# Fitting a nanobody to the strands of an archaeal ASCH domain

How does a binder grip a surface where oily and charged groups sit side by side? Hydrocarbon gains from being covered, while charges and backbone groups need new partners when they lose their water. That is the problem posed by a patch of strands and loops on an ASCH domain-containing protein from Archaea.

The target: MVRATPLFMVKKEVFEWIKTGQKTIELRKGKAKAGDHAVFQCGRSILRGEIISKNEGMLSTLLRNLDFKEVIPSANSIEEAIAYIRKLYGTPDGTFTAYRFSLAR

The starting nanobody: EVQLVESGGGQVETGGSLRLSCQASGSTIRDYTTAWFRQRPGKEREFVATINRYNGATTYGSSVKGRFTISRDNAKSTVYLQMNSLKPEDTAVYYCYAVRGGAPSWGQGTQVTVSS

In silico complex, binder last:
């Protein structure tokens, strides 16, 4: 069986959140990608994680069902987390996927 | 293929404790990422806790952090969930979960009921 491995390009502060264990959920616009592993890349640096679960939904629905600090550790409210995500994707309409992951080395 | 069987569920009063066990057979859990999920009445199945197979690092759902502890014993092929300070909202069917190579396995679940 062919396995896809999602590659998530992330900026430096996000990479550090993953590396330090602060961030354990990645939100991406679109339907869930196949595969049981994820690779997070910032420049030449990579981190690998095992995908525990994938949940598709509207951004607001997903964030009501999650701890927003698991996605955006610097946020102090769900509104701040939404604002951070909106800067990445513009309007937050359409399907998002929440990938819960456990960091591997 | 790994087979998972949960035990340790039951009824307990608010503030009480329970310890769930998940026995794996057919394969060792050493090669699996393992977790607990739960499904509360009328809700979707939700993440509770996971333990990293490589370094033992643990992650918890926000509603259980500080109260629940996941652990595993690779030699016994067993995953545990220690649940302390239980609340009525913890009432759910608890499922053991294991995944390797995109092939997830679920247990049949064990009921936990927390009374007022």
């Amino acid at each position: 069986m062919v396995r896809a491995t999602p590659l998530f390009m992330v900026k430096k502060e996000v990479f550090e959140w993953i590396k330090t264990g602060q961030k354990t959920i990645e939100l991406r616009k679109g339907k869930a990608k196949a595969g049981d592993h994820a690779v997070f890349q910032c420049g030449r640096s990579i981190l690998r994680g095992e995908i525990i679960s994938k949940n598709e939904g509207m951004l607001s629905t997903l964030l009501r069902n999650l701890d927003f600090k698991e996605v955006i550790p610097s946020a102090n409210s769900i509104e701040e987390a939404i604002a951070y995500i909106r800067k990445l994707y513009g309007t937050p309409d359409g399907t998002f996927t929440a990938y819960r992951f456990s960091l591997a080395r | 293929e790994v087979q998972l069987v949960e035990s340790g569920g039951g009824q307990v009063e608010t503030g009480g404790s329970l310890r769930l066990s998940c026995q794996a057979s057919g394969s060792t859990i050493r090669d699996y990422t393992t977790a607990w999920f739960r499904q509360r009445p009328g809700k979707e199945r939700e993440f509770v806790a996971t333990i990293n197979r490589y370094n033992g690092a643990t992650t918890y759902g926000s509603s259980v952090k500080g109260r629940f502890t996941i652990s595993r014993d690779n030699a016994k092929s067993t995953v545990y969930l220690q649940m302390n300070s239980l609340k009525p909202e913890d009432t759910a069917v608890y499922y053991c979960y294991a995944v390797r190579g995109g092939a997830p396995s679920w247990g049949q679940g064990t009921q936990v009921t927390v009374s007022s």

Numbering runs sequentially along each chain, without an antibody scheme. Every structure and outcome here is a model's prediction, plausible but untested by experiment. Each variant is compared with the parent, the best design up to that point. Substitutions are always in the binder, mostly in its three binding loops, CDR1 to CDR3.

## CDR2 and its neighbours

Q: Binder Arg53, in CDR2, forms a salt bridge with target Glu50. What does serine in its place do?

A: The variant is predicted to bind far better and becomes the parent. Ser53 only grazes target residues Ser102 to Arg105, while binder Thr33 now rests against target Glu50 instead of hydrogen bonding to it. Removing a long, positive side chain near target Arg105 may be worth more than the salt bridge.

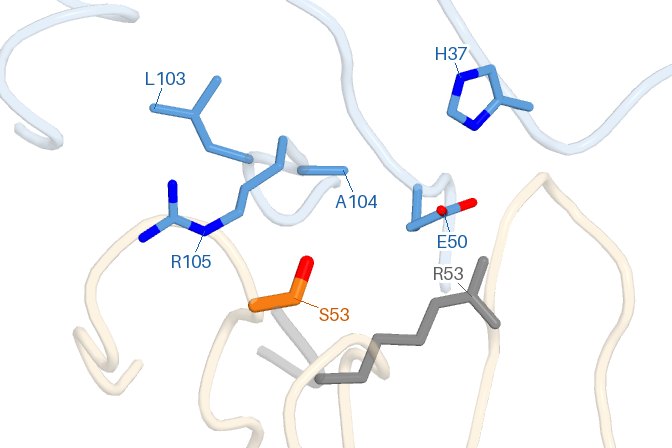
Serine in place of Arg53, with the old side chain gray, the new one orange, and target residues including Glu50 and Arg105 blue. These views use one predicted model apiece and draw its polar contacts as dashes; a bond that most other predictions lack is treated as absent in the text.

Q: Binder Ala57, also in CDR2, has no lasting target contact. How does isoleucine fare there?

A: It underperforms in silico. Ile57 reaches target Gly21 and binder Asn52 gains hydrogen bonds, but target Glu50 loses its contact with binder Thr33 and a hydrogen bond from the backbone of binder Gly102. The peripheral gains seem to come at the centre's expense.

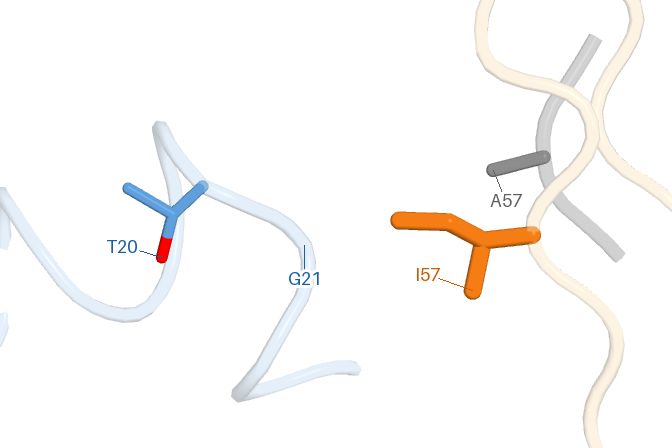
Isoleucine in place of Ala57, with target Thr20 and Gly21.

Q: What about isoleucine in place of Asn52, histidine in place of Tyr54 and alanine in place of Val99? The originals lie against target Ser102 and Leu103, Leu103 and Ala104, and Glu50, respectively; Tyr54 also shares a backbone hydrogen bond with that leucine.

A: Predicted affinity decreases sharply, and the model finds no reliable placement for the binder. Isoleucine may suit the polar groups nearby poorly, but the three effects cannot be separated.

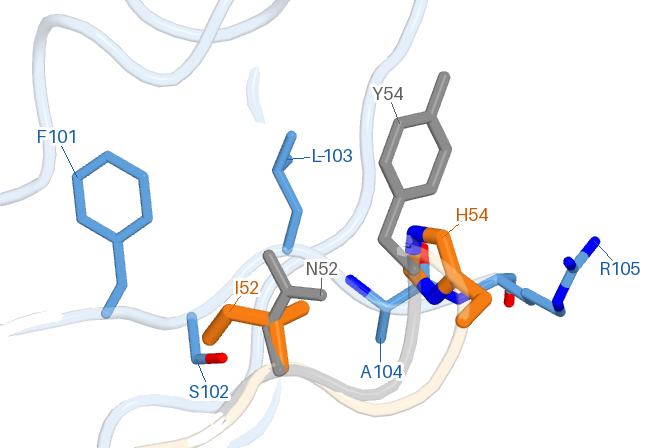
Histidine at 54 and isoleucine at 52, overlaid on the parent's pose beside target Phe101 to Arg105.

Q: Binder Ser53 only skims target Ser102 to Arg105. What happens with threonine in its place?

A: This is a far poorer predicted binder, with no dependable pose. Threonine adds just a methyl group, but branching so near the backbone may crowd the site or alter the loop. Together with the arginine result, this suggests a need for something small and unbranched.

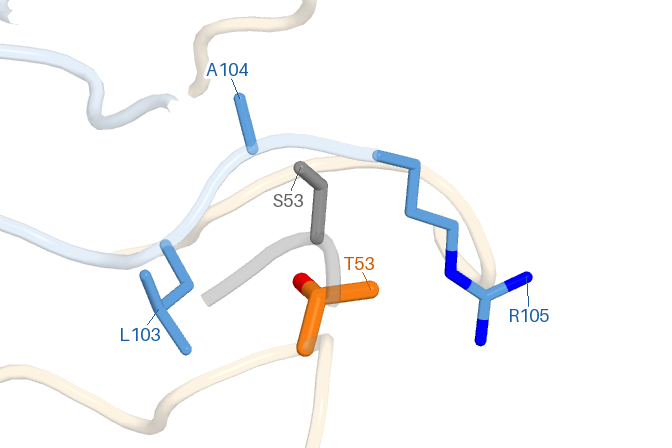
Threonine in place of Ser53, with target Leu103, Ala104 and Arg105.

Q: Binder Thr33, in CDR1, touches target Glu50 and hydrogen bonds to target Ser102. Binder Asn52 meets target Ser102 and Leu103, and binder Val99 meets the glutamate. What do glycine, histidine and isoleucine in their respective places do?

A: The variant underperforms badly in silico, and its position on the target is uncertain. Removing one side chain while enlarging two could upset the fit across the strands, though no single cause is isolated.

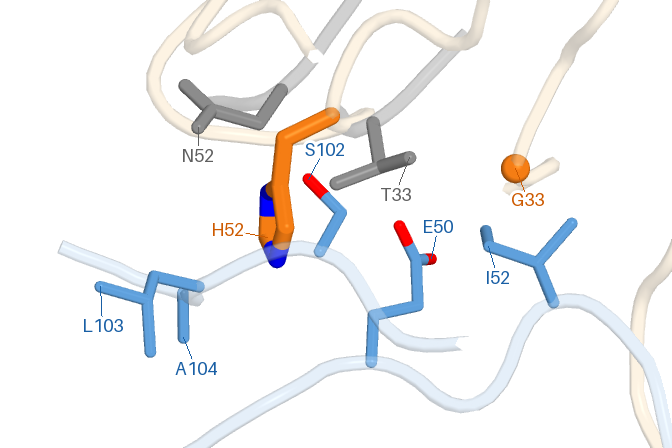
Histidine at 52 and glycine at 33, with target Glu50, Ile52 and Ser102.

## CDR3 and the surface around target Glu50

Q: Binder Ile51 brushes target Ser102, and binder Val99, in CDR3, leans on target Glu50. What follows from tyrosine in place of each?

A: The result is predicted to bind much worse, and no convincing complex emerges. Either ring could be too bulky for a space shaped around a smaller aliphatic side chain.

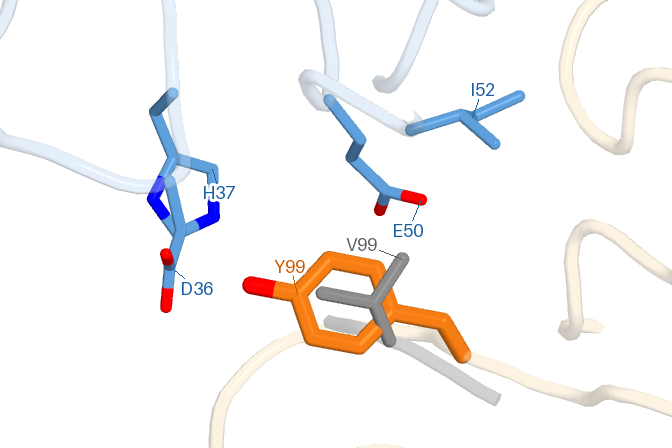
Tyrosine in place of Val99, with target Asp36, His37, Glu50 and Ile52.

Q: Next come valine in place of Thr50, histidine in place of Arg100 and tyrosine in place of Gly101. The threonine contacts target Ile52, the arginine hardly reaches target Glu50, and the glycine's backbone hydrogen bonds to target Arg3 and Glu50. How do they fare together?

A: Predicted affinity increases, and all three carry forward. Binder Val50 offers target Ile52 a fully nonpolar partner, while binder His100 remains marginal. Binder Tyr101 keeps the backbone bond to target Glu50 and lays its ring against target His37. Both the valine and the tyrosine are plausible contributors.

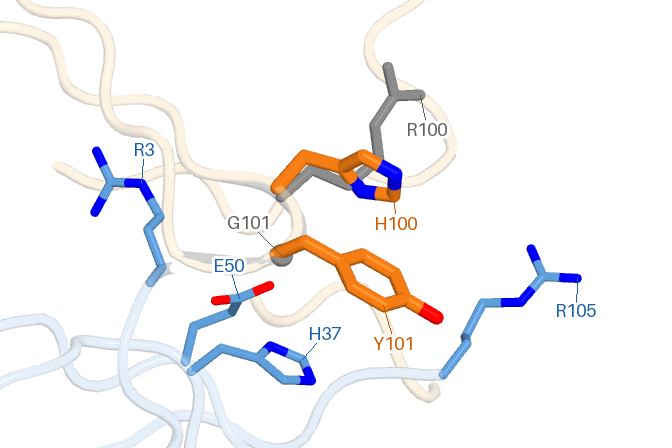
Tyrosine at 101 and histidine at 100, with target Arg3, His37 and Glu50.

Q: What about serine in place of Thr33, threonine in place of Tyr97 and isoleucine in place of Ala103? The originals touch target Glu50, Ile52 and, faintly, Arg3, respectively.

A: In silico, this combination falls far below the parent and yields no trustworthy pose. Shrinking two side chains that cover the central strand may be the cost, although the added isoleucine could also matter.

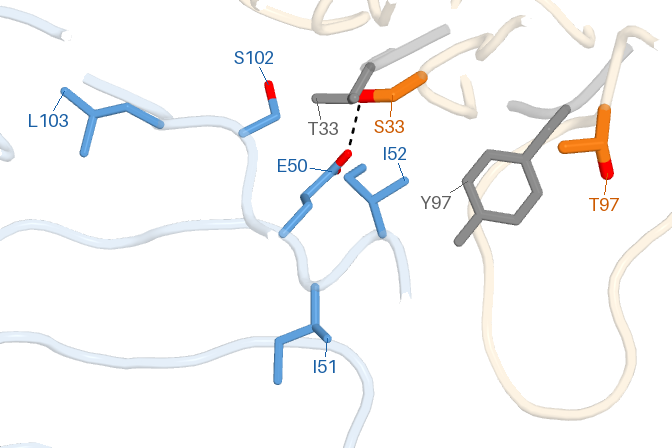
Serine at 33 and threonine at 97, with target Glu50, Ile52 and Ser102.

Q: Binder Tyr101 rests on target His37 and bonds to target Glu50 through its backbone. What does arginine do in its place?

A: Predicted affinity drops steeply. Arg101 makes backbone hydrogen bonds to target Arg3 and Glu50, as glycine did, but the His37 contact disappears. The ring probably matters, and a positive charge near target Arg3 may add a penalty.

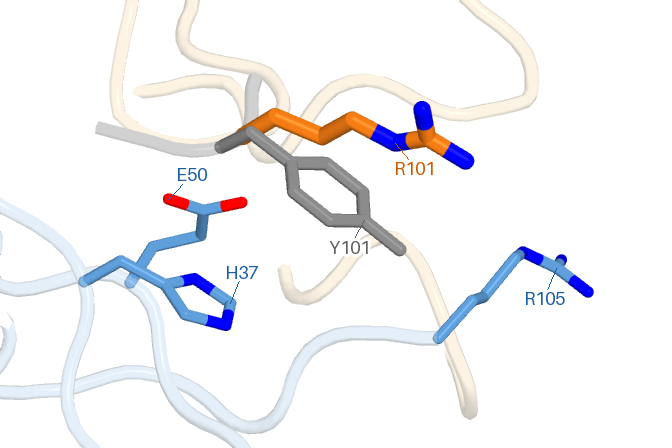
Arginine in place of Tyr101, with target His37, Glu50 and Arg105.

Q: Consider leucine in place of Tyr97, which covers target Ile52, and histidine in place of Tyr101, the partner of target His37 and Glu50. How does this pair compare?

A: It is a poorer predicted binder. Leu97 still meets target Ile52, but His101 makes only glancing contact and loses the backbone bond. Binder Asp31 also loses a salt bridge to target Arg105. The smaller, more polar ring may seat CDR3 less well, though leucine could share responsibility.

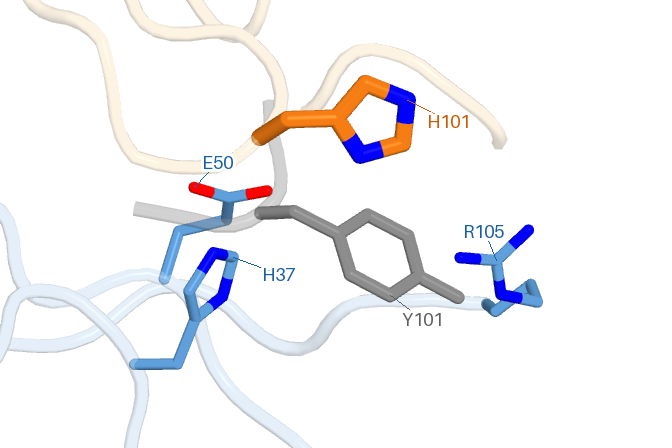
Histidine in place of Tyr101, with target His37, Glu50 and Arg105.

Q: Binder Thr33 sits against target Glu50, and the backbone of binder Gly102 hydrogen bonds to it. What happens with serine in place of Thr33 and leucine in place of Gly102?

A: The variant is predicted to bind far worse and has no well-defined pose. Both substitutions alter partners of the same glutamate, so either might disturb it.

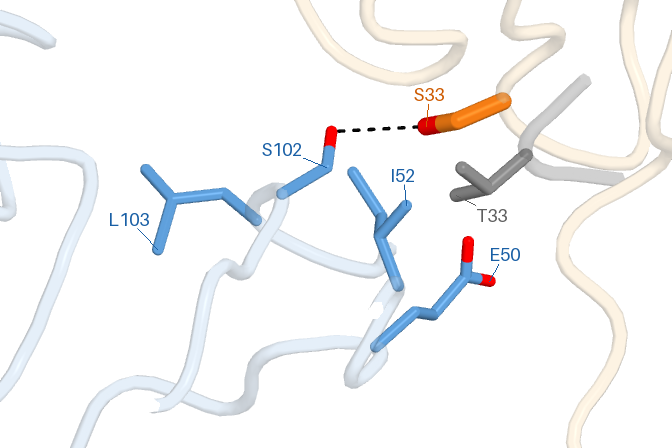
Serine in place of Thr33, with target Glu50, Ile52 and Ser102.

Q: What about asparagine in place of Asp31, proline in place of Thr59 and lysine in place of Gly102? The originals form a salt bridge with target Arg105, touch target Thr24 and make a backbone bond to target Glu50, respectively.

A: The variant underperforms by a wide margin in silico. Pro59 keeps its contact, but neutral Asn31 has no steady partner, and Lys102 lies against target His37 without the backbone bond. Polar contacts lost at both CDR1 and CDR3 probably outweigh the new ones.

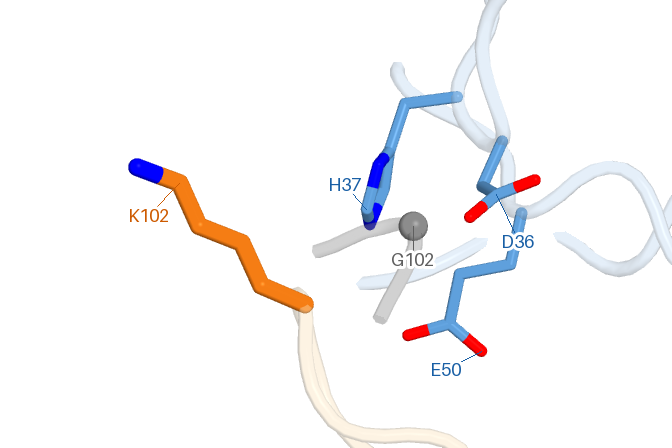
Lysine in place of Gly102, with target Asp36, His37 and Glu50.

Q: Binder Tyr101 contacts target His37 and Glu50. What does threonine in its place do?

A: It gives a much poorer predicted binder, which the model cannot place reliably. Threonine keeps a hydroxyl but lacks tyrosine's reach and flat face, and its branching may also strain the loop.

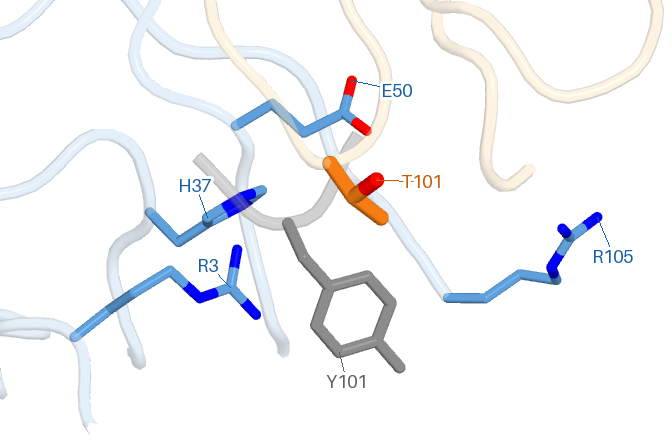
Threonine in place of Tyr101, with target Arg3, His37 and Glu50.

## The target's terminal segments and the flanking loops

Q: Binder Asn52 leans on target Ser102, while binder Ala103 scarcely reaches target Arg3. What follows from serine in place of Asn52 and lysine in place of Ala103?

A: The pair outperforms in silico and joins the parent. Binder Ser52 hydrogen bonds to the backbone of target Leu103, and binder Lys103 lies along target Arg3. Binder Val50 gains contact with target Ser102, while binder Tyr97 leaves target Ile52. The shorter serine may let CDR2 settle closer, but its share cannot be separated from lysine's.

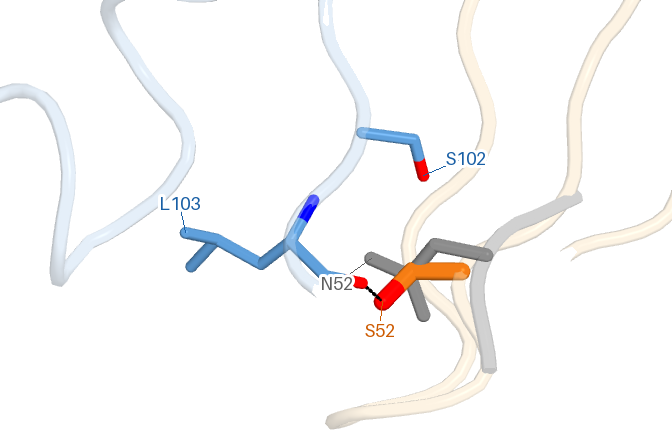
Serine in place of Asn52, with target Ser102 and Leu103.

Q: Binder Tyr54 lies against target Leu103 and Ala104. What happens with alanine in its place?

A: Predicted affinity is essentially unchanged, and the parent keeps tyrosine. Ala54 touches the same target residues, suggesting that the useful contact comes from atoms at or near the backbone.

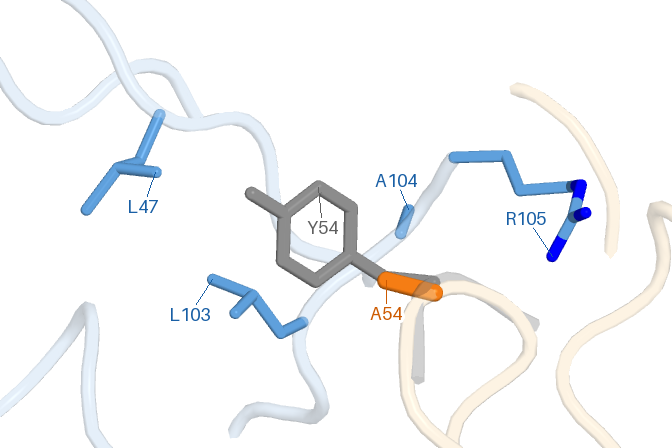
Alanine in place of Tyr54, with target Leu47 and Leu103 to Arg105.

Q: Binder Asp31 pairs with the charge of target Arg105, binder Ser53 now hydrogen bonds with that arginine, and binder Tyr101 meets target His37 and Glu50. What do leucine, arginine and glycine in their respective places do?

A: Predicted affinity decreases greatly, with no credible pose. The variant removes a negative charge near target Arg105, adds a positive one and deletes the ring beside target His37. Any of these could contribute.

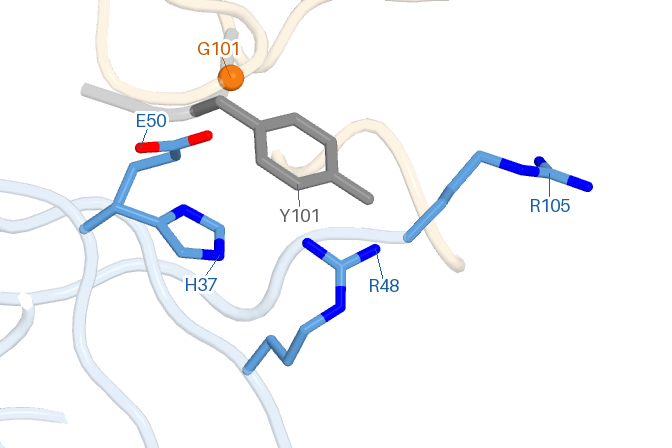
Glycine in place of Tyr101, overlaid on the parent's pose with target His37, Arg48 and Glu50.

Q: What about serine in place of Thr33, which touches target Glu50, and leucine in place of Tyr54, which touches target Leu103 and Ala104?

A: The variant is predicted to bind far worse. The pose moves: Ser33 hydrogen bonds to target Glu50 and Ser102, and Leu54 extends to target Arg105, but binder Tyr101 and Gly102 lose their backbone bonds to the glutamate. Every variant lacking Thr33 fares poorly, hinting that its methyl group helps, though it is never replaced alone.

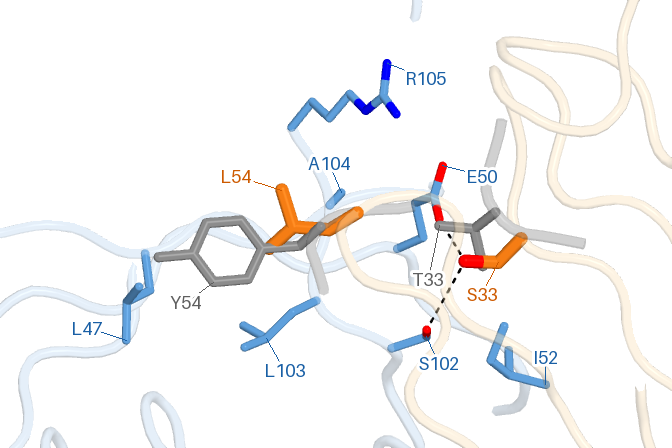
Serine at 33 and leucine at 54, with target Glu50 and Ser102 to Arg105.

Q: Binder Gly102 hydrogen bonds to target Glu50 through its backbone. How does glutamate fare in its place?

A: It underperforms severely in silico. In a shifted pose, Glu102 forms a salt bridge with target Lys54 and meets target Gly35 and Asp36, while binder framework residues Phe37 and Phe47 leave target Ile52. Charge repulsion may contribute, but leucine and lysine also appear in poor variants, so this position probably needs glycine's small size or flexibility.

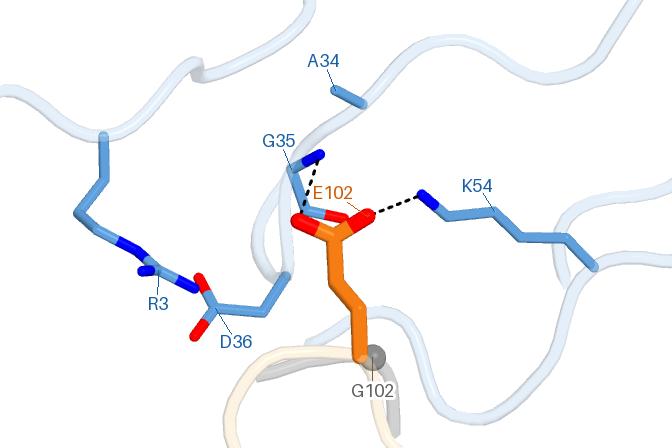
Glutamate in place of Gly102, with the parent overlaid on the variant's pose near target Gly35, Asp36 and Lys54.

## What this target wants

The best design carries Val50, Ser52, Ser53, His100, Tyr101 and Lys103. It is predicted to bind far better than the starting nanobody, with moderate confidence in the modelled interface.

Its sequence: EVQLVESGGGQVETGGSLRLSCQASGSTIRDYTTAWFRQRPGKEREFVAVISSYNGATTYGSSVKGRFTISRDNAKSTVYLQMNSLKPEDTAVYYCYAVHYGKPSWGQGTQVTVSS

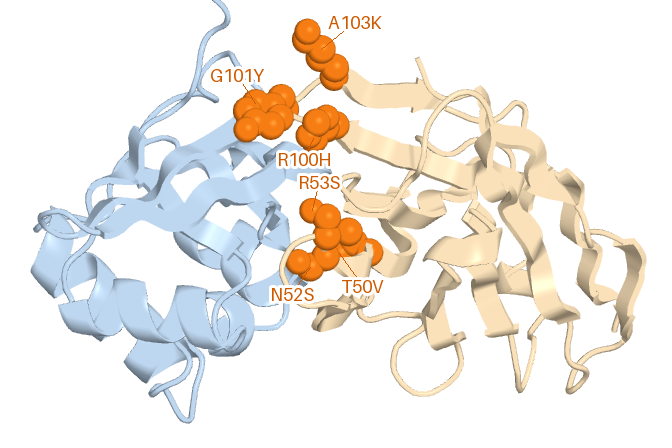
The final complex, with the target pale blue, the binder pale orange and side chains that differ from the start as orange spheres.

The predictions favor nonpolar cover for target Ile52, supplied by binder Phe37, Phe47 and Val50. Around target Glu50, they favor backbone hydrogen bonds from binder Tyr101 and Gly102, with binder Thr33 and Val99 alongside. The single substitutions argue most clearly for tyrosine at binder position 101, against target His37, glycine at 102 and serine at 53.

Along target Ser102 to Arg105, the predictions favor small polar side chains at binder positions 52 and 53, and the best design retains binder Asp31 opposite the arginine. Binder position 54 accepts either tyrosine or alanine.

They disfavor bulk or branching at binder position 53, arginine or threonine at 101, and larger residues at 102. A new salt bridge or peripheral contact appears to be a poor trade when it loosens the hold on target Glu50 and Ile52.